The target is a DUF7660 domain-containing protein from Actinomycetes, or possibly one domain of it: MDIEEIGSEVSGREGMIDFLRSAASDLTQSGDDWENATLQEFLEAWAAWLQDTPGWFANRGEPVPSQPSWDLLAKMVLAARVYE

The starting design is a 66-residue minibinder: MTETEKILLQFEALASELEKRGQTELAKAVLREKKFVEGNADDPALAKFMYNRAVLVVAEKLKAQQ

Computed backbone of the complex, before any changes:
Amino acid sequence: MDIEEIGSEVSGREGMIDFLRSAASDLTQSGDDWENATLQEFLEAWAAWLQDTPGWFANRGEPVPSQPSWDLLAKMVLAARVYE
Amino acid sequence: MTETEKILLQFEALASELEKRGQTELAKAVLREKKFVEGNADDPALAKFMYNRAVLVVAEKLKAQQ
Repeated sequence: MDIEEIGSEVSGREGMIDFLRSAASDLTQSGDDWENATLQEFLEAWAAWLQDTPGWFANRGEPVPSQPSWDLLAKMVLAARVYE
Repeated sequence: MTETEKILLQFEALASELEKRGQTELAKAVLREKKFVEGNADDPALAKFMYNRAVLVVAEKLKAQQ
């Protein structure tokens, strides 16, 4: 399974641990597929994605959640790899 | 066709247009974002959000080249 599929199926804390380890391996093996491959770029992209995600929740007709689910955390990590 | 599938076609059309303009690196970035959306195919709101942002980023980067 590729990293996008693994991240889309994250359930619970244990799933998140496994996903993060897979993402670290993916960076090593497929780093050219990451737009944001340094720690600084990745953290900045994560912040930018979070700043913009009220648009995502507005598209769903939903309020921005006050607490992230494990699924949302995994999506944040996946997005931060490629978000500009 | 689902809403997400329609948006994935828009990503592909955007990347194809960028390739035609010689904008190979921008096209690659768009395709990385398309792949993220493919992994979340049952969420059309996410797909729409990501595509709209991709269009704005492309426009800004093309403007910066002038």

The site is mostly helical. The target's W49, W56, L78, A79, V82 and Y83 offer nonpolar surface, while its D2, E4, D32, D33, E35, D52 and E84 supply negative charge. Every structure and every effect on binding described here comes from computation, not from experiment.

At the start, the binder's helix 2 sets F36 against target L78 and A79, and pairs R32 and K35 with target E35 and D2, respectively. In the following loop, D43 forms a salt bridge with target R60. Helix 3 lays L46 and F49 on target W56, and M50 and R53 on target Y83. Each trial changes the working design, meaning the best binder so far.

Trial 1 applies E33K, F49H and K61R, which together are predicted to benefit binding. On helix 2, K33 keeps the glutamate's contact with target V82, adding a hydrogen bond to its backbone and a salt bridge to target E84. On helix 3, R61 pairs with target E35 as well as E84. H49 gives up most of the phenylalanine's packing but hydrogen-bonds to target Y83. A better charge match may explain the gain, though no change is tested alone. All three carry forward.

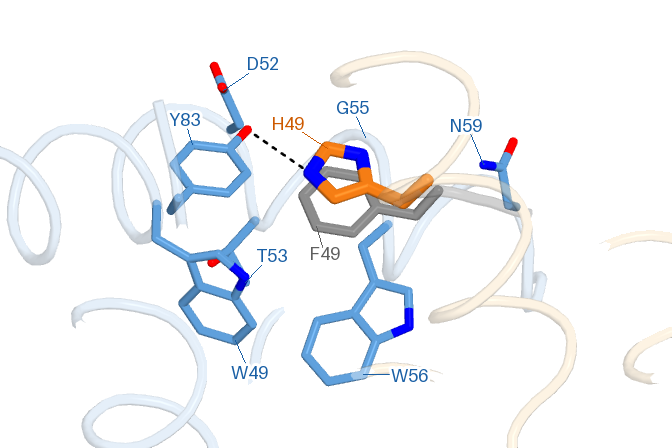
F49H near target W49, D52, W56 and Y83, with the old side chain in gray, the new one in orange and target residues in blue. In every panel, a dashed line is a polar contact in that particular model; the discussion ignores those that don't recur across predictions.

Trial 2 sets R32I, K35R and L46Y against the working design, and the predicted advantage goes heavily to the working design. The variant cannot be placed reliably, so its contacts are unknown. Isoleucine cannot reproduce R32's salt bridge with target E35 or its hydrogen bond to the target D32 backbone, which is one plausible cost.

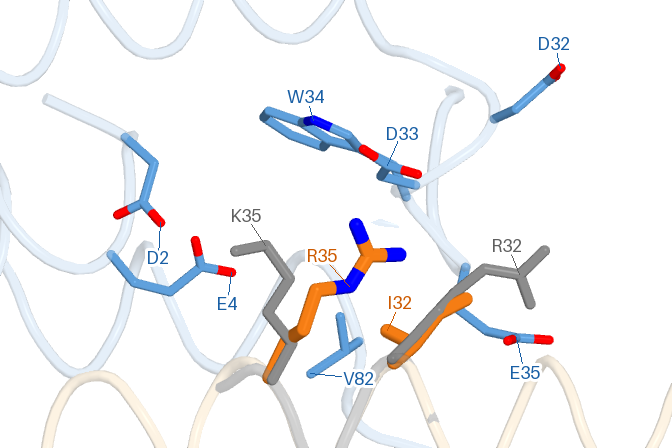
R32I and K35R laid onto the earlier pose, near target D2, E4, D32 and E35.

Following R32K, A45L and M50Q in trial 3, the target is expected to be bound far worse. Again no dependable pose emerges. Lysine keeps the charge at position 32 but lacks arginine's broad hydrogen-bonding group. The other changes enlarge a residue that rests on target R60 and make one on target Y83 more polar, so any of them could contribute.

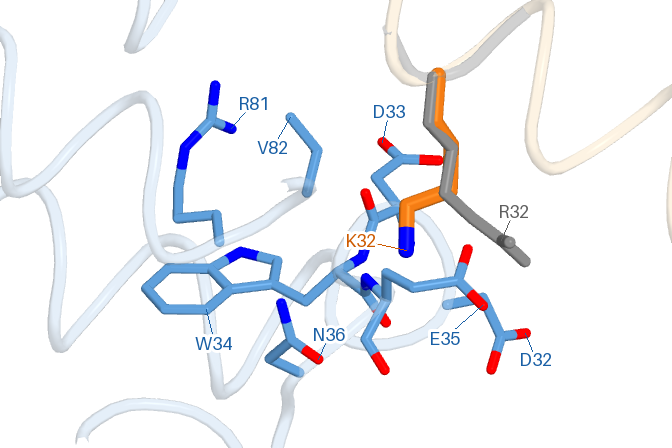
R32K laid onto the earlier pose, near target D32, D33, E35 and V82.

Trial 4 puts K35R, A45V and H49I on the binder, and predicted binding is down. Position 35 leaves target D2 and E4 for D33, and position 45 shifts from target R60 to N59. I49 rests on target W56 but cannot make the histidine's hydrogen bond to target Y83. The new contacts apparently do not repay the old ones.

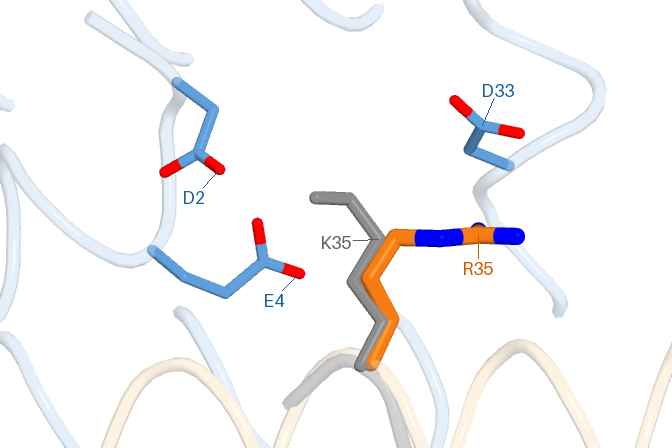
K35R with target D2, E4 and D33.

When trial 5 introduces A45L, L46F and R53K, modelled binding declines sharply. L45 touches target N59 as well as R60, and F46 stays on target W56. K53 trades the arginine's hydrogen bond to the target E84 backbone for a salt bridge with target D52. These contacts do not readily explain so large a drop.

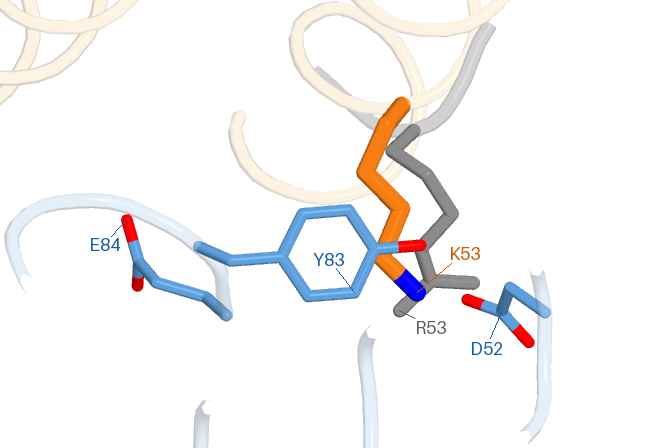
R53K with target D52, Y83 and E84.

Trial 6 examines T24E and A27V, and predicted binding is enhanced. Neither helix 2 position makes a lasting contact with the target before or after, so the contacts offer no explanation. An indirect effect on the helix is possible. Both changes join the working design.

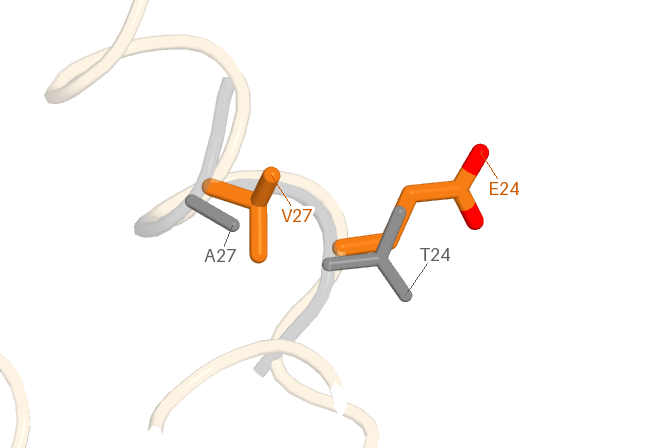
T24E and A27V, with no target residue close enough to be drawn.

In trial 7, K35E, A45F and H49M are predicted to be very detrimental to binding. The charge reversal at position 35 turns a salt bridge with target D2 into a likely repulsion. F45 lies on target G55, W56 and N59 instead of R60, and M49 touches target W49 in place of the hydrogen bond to target Y83. Binder D43 also loses its pairing with target R60.

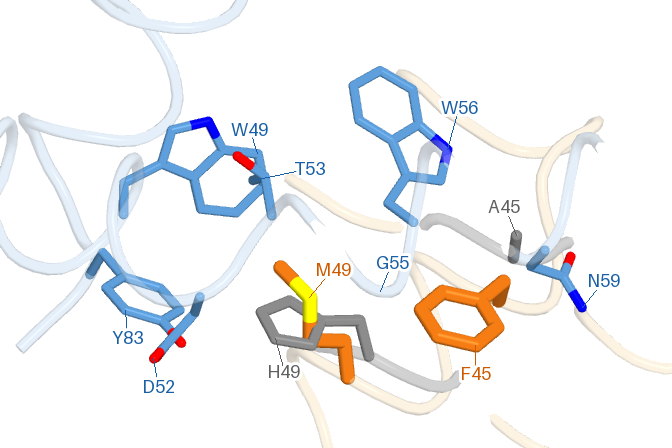
H49M and A45F with target W49, G55, W56, N59 and Y83.

Trial 8 compares K28F, M50V and R53N with the working design, and the computed advantage goes to the variant. On helix 3, position 50 moves from target Y83 to W49. N53 still lies against target Y83 and now hydrogen-bonds to it, while the bonds from binder H49 to that tyrosine and from position 53 to the target E84 backbone are lost. F28, like the lysine, has no steady partner. The backbones of binder G39 and A45 gain hydrogen bonds to target S8 and N59, respectively, suggesting that shorter side chains on helix 3 let the binder settle better. All three changes are kept.

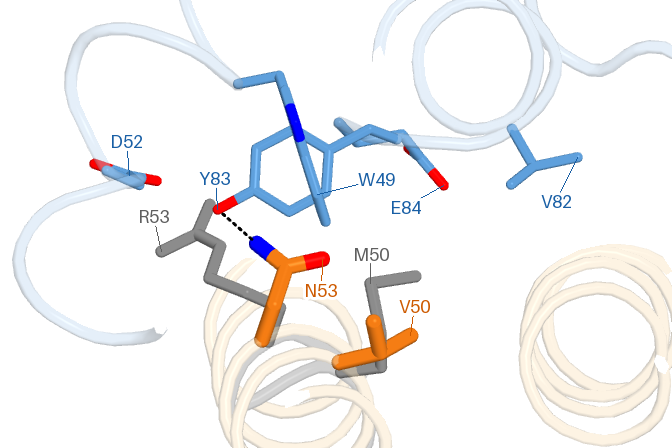
R53N and M50V with target W49, D52, Y83 and E84.

After A45T, L46I and K48Y in trial 9, the target is expected to be bound much less well. T45 holds target N59 but leaves R60, I46 keeps the leucine's contacts with target W49 and W56, and Y48 finds no stable partner. Binder K35, G39 and D43 lose polar links to target E4, S8 and R60, respectively. The beta-branched residues at 45 and 46 may shift how the binder sits.

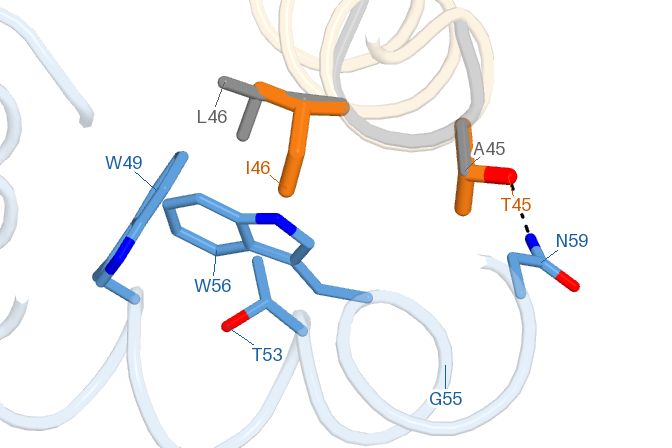
A45T and L46I near target W49, W56 and N59, with the old binder laid onto the new pose.

With K33R, A45Q and V57S in trial 10, computed binding is far down. R33 keeps the hydrogen bond to the target V82 backbone but loses the lysine's packing and its salt bridge to target E84. S57 adds a hydrogen bond to that glutamate. Position 45 loses its backbone bond to target N59, and binder H49 loses its bonds to the backbones of target D52 and W56, hinting that helix 3 fits less closely.

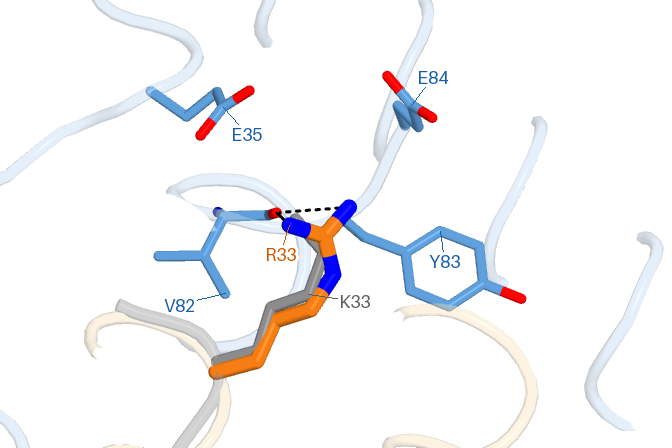
K33R with target E35, V82, Y83 and E84.

When G39D, Y51I and N53K are introduced in trial 11, predicted binding declines. At the end of helix 2, D39 loses the glycine's backbone bond to target S8 and brings negative charge up to target E4, probably an unfavorable pairing. K53 exchanges the hydrogen bond to target Y83 for a salt bridge with target D52, and position 51 stays out of contact. Binder D43 switches from target R60 to K75.

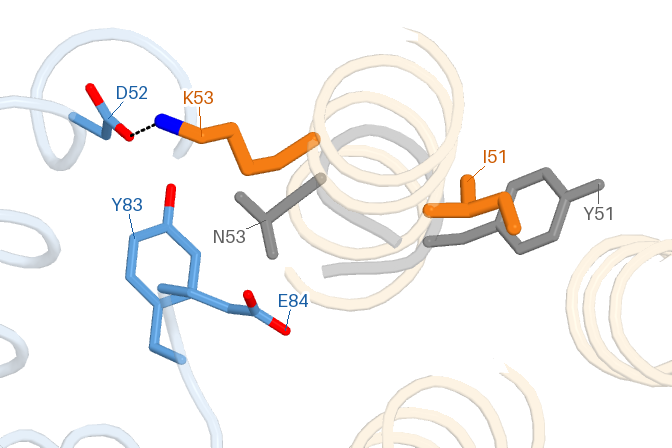
N53K and Y51I with target D52, Y83 and E84.

Trial 12 looks at K35R, N52R and N53R, and modelled binding is greatly diminished. R35 adds target D33 to its partners D2 and E4, while R52 makes no steady contact. R53 bonds to the target E84 backbone instead of Y83, and binder G39 and H49 lose their hydrogen bonds to target S8 and D52. Extra positive charge seems unable to make up for a disturbed fit.

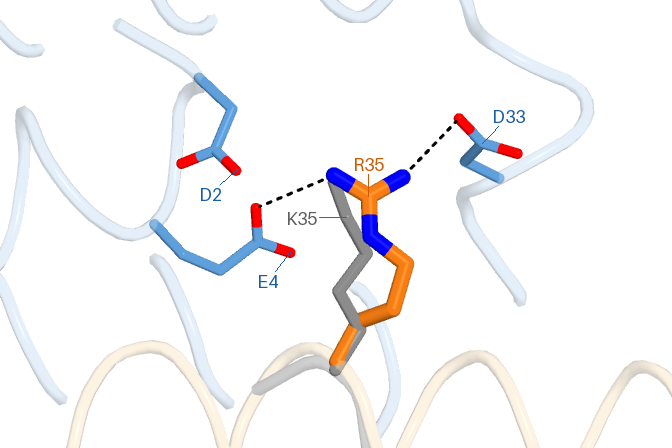
K35R beside target D2, E4 and D33.

Applied in trial 13, K35R and R61K are predicted to be about neutral for binding. R35 pairs with target D33 instead of D2 and E4, while K61 forms a salt bridge with target E84, which the arginine only grazes. The effects may each be small or may cancel. The working design stays as it is.

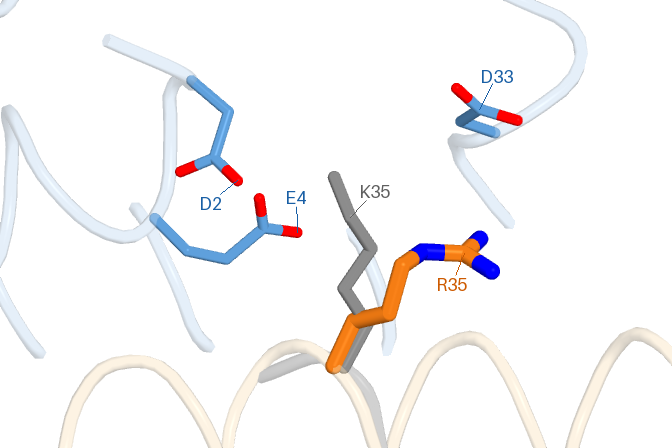
K35R and the target's acidic D2, E4 and D33.

Trial 14 weighs R32L and F36L against the working design, which holds a large predicted advantage. The variant's placement is too uncertain to read contacts from. Leucine cannot supply R32's polar bonds to target D32, D33 and E35, and it probably covers less of target W49, L78, A79 and V82 than the ring of binder F36 does.

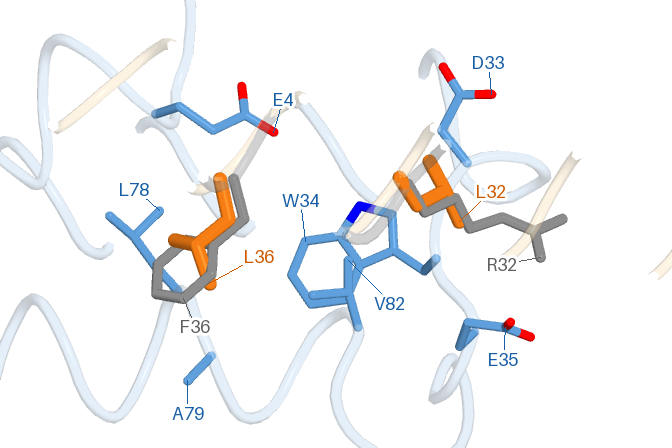
F36L and R32L with target D33, E35, L78, A79 and V82.

Following G39Y and N40H in trial 15, far weaker binding is expected. Both original residues hydrogen-bond to target S8, and neither replacement does. Y39 instead lies against target D2, E4 and E5, and H40 against target S8 and K75. Binder D43 loses its salt bridge with target R60, so the added bulk may displace the loop.

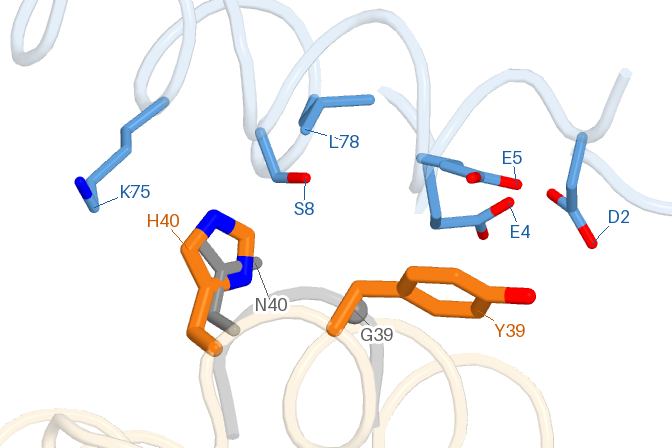
G39Y and N40H with target D2, E4, E5, S8 and K75.

Trial 16 makes K33Q, A45L and V50M, and predicted binding is steeply down, with no trustworthy pose. Glutamine removes the charge that pairs with target E84. The larger residues at 45 and 50 might crowd target N59, R60 and W49, but the cause remains uncertain.

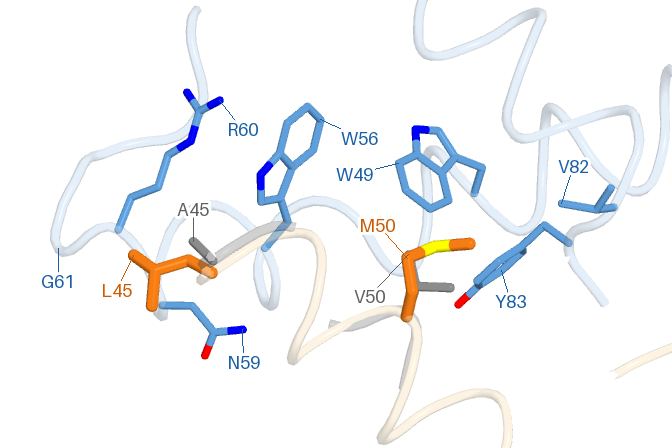
A45L and V50M laid onto the earlier pose, near target W49, N59, R60 and Y83.

The best design overall comes from trial 8 and carries T24E, A27V, K28F, E33K, F49H, M50V, R53N and K61R. It is predicted to bind far better than the start, and its interface is modelled with confidence.

Its sequence is: MTETEKILLQFEALASELEKRGQEELVFAVLRKKKFVEGNADDPALAKHVYNNAVLVVAERLKAQQ

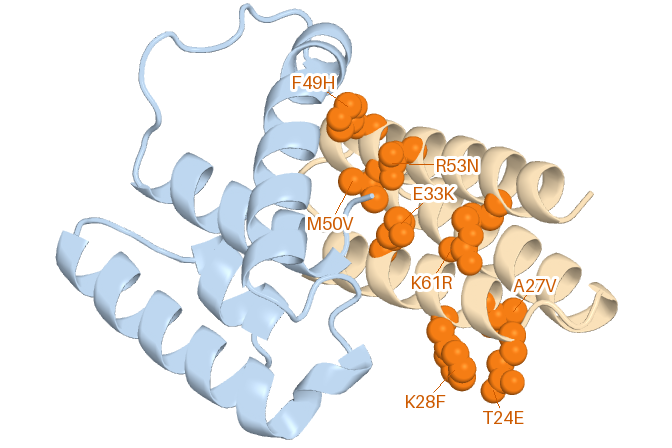
The whole final complex, with the target in pale blue, the binder in pale orange and side chains that differ from the start as orange spheres.

On the binder's helix 2, the predictions favor positive charges around an aromatic anchor. Arginine at 32 engages target E35 and the nearby backbone, lysine at 33 meets target V82 and E84, and lysine at 35 meets target D2 and E4. Phenylalanine at 36 covers the target's nonpolar patch around L78. Glycine at 39 and asparagine at 40 hydrogen-bond to target S8, and aspartate at 43 pairs with target R60.

On helix 3, they favor compact side chains and well-placed hydrogen bonds. Alanine at 45 sits against target N59 and R60, and leucine at 46 and valine at 50 pack against target W49. Histidine at 49 bonds to the target backbone at D52 and W56, asparagine at 53 bonds to target Y83, and valine at 57 rests on target E84.

Because the changes come in groups, each single-position preference is an inference. With that limit, the predictions argue against replacing binder R32, placing acids at 35 or 39, removing the charge at 33, or adding bulk at 39 and 40. They also disfavor lysine at 53, despite its salt bridge, and anything larger than alanine at 45, where every variant tried is predicted to bind less well.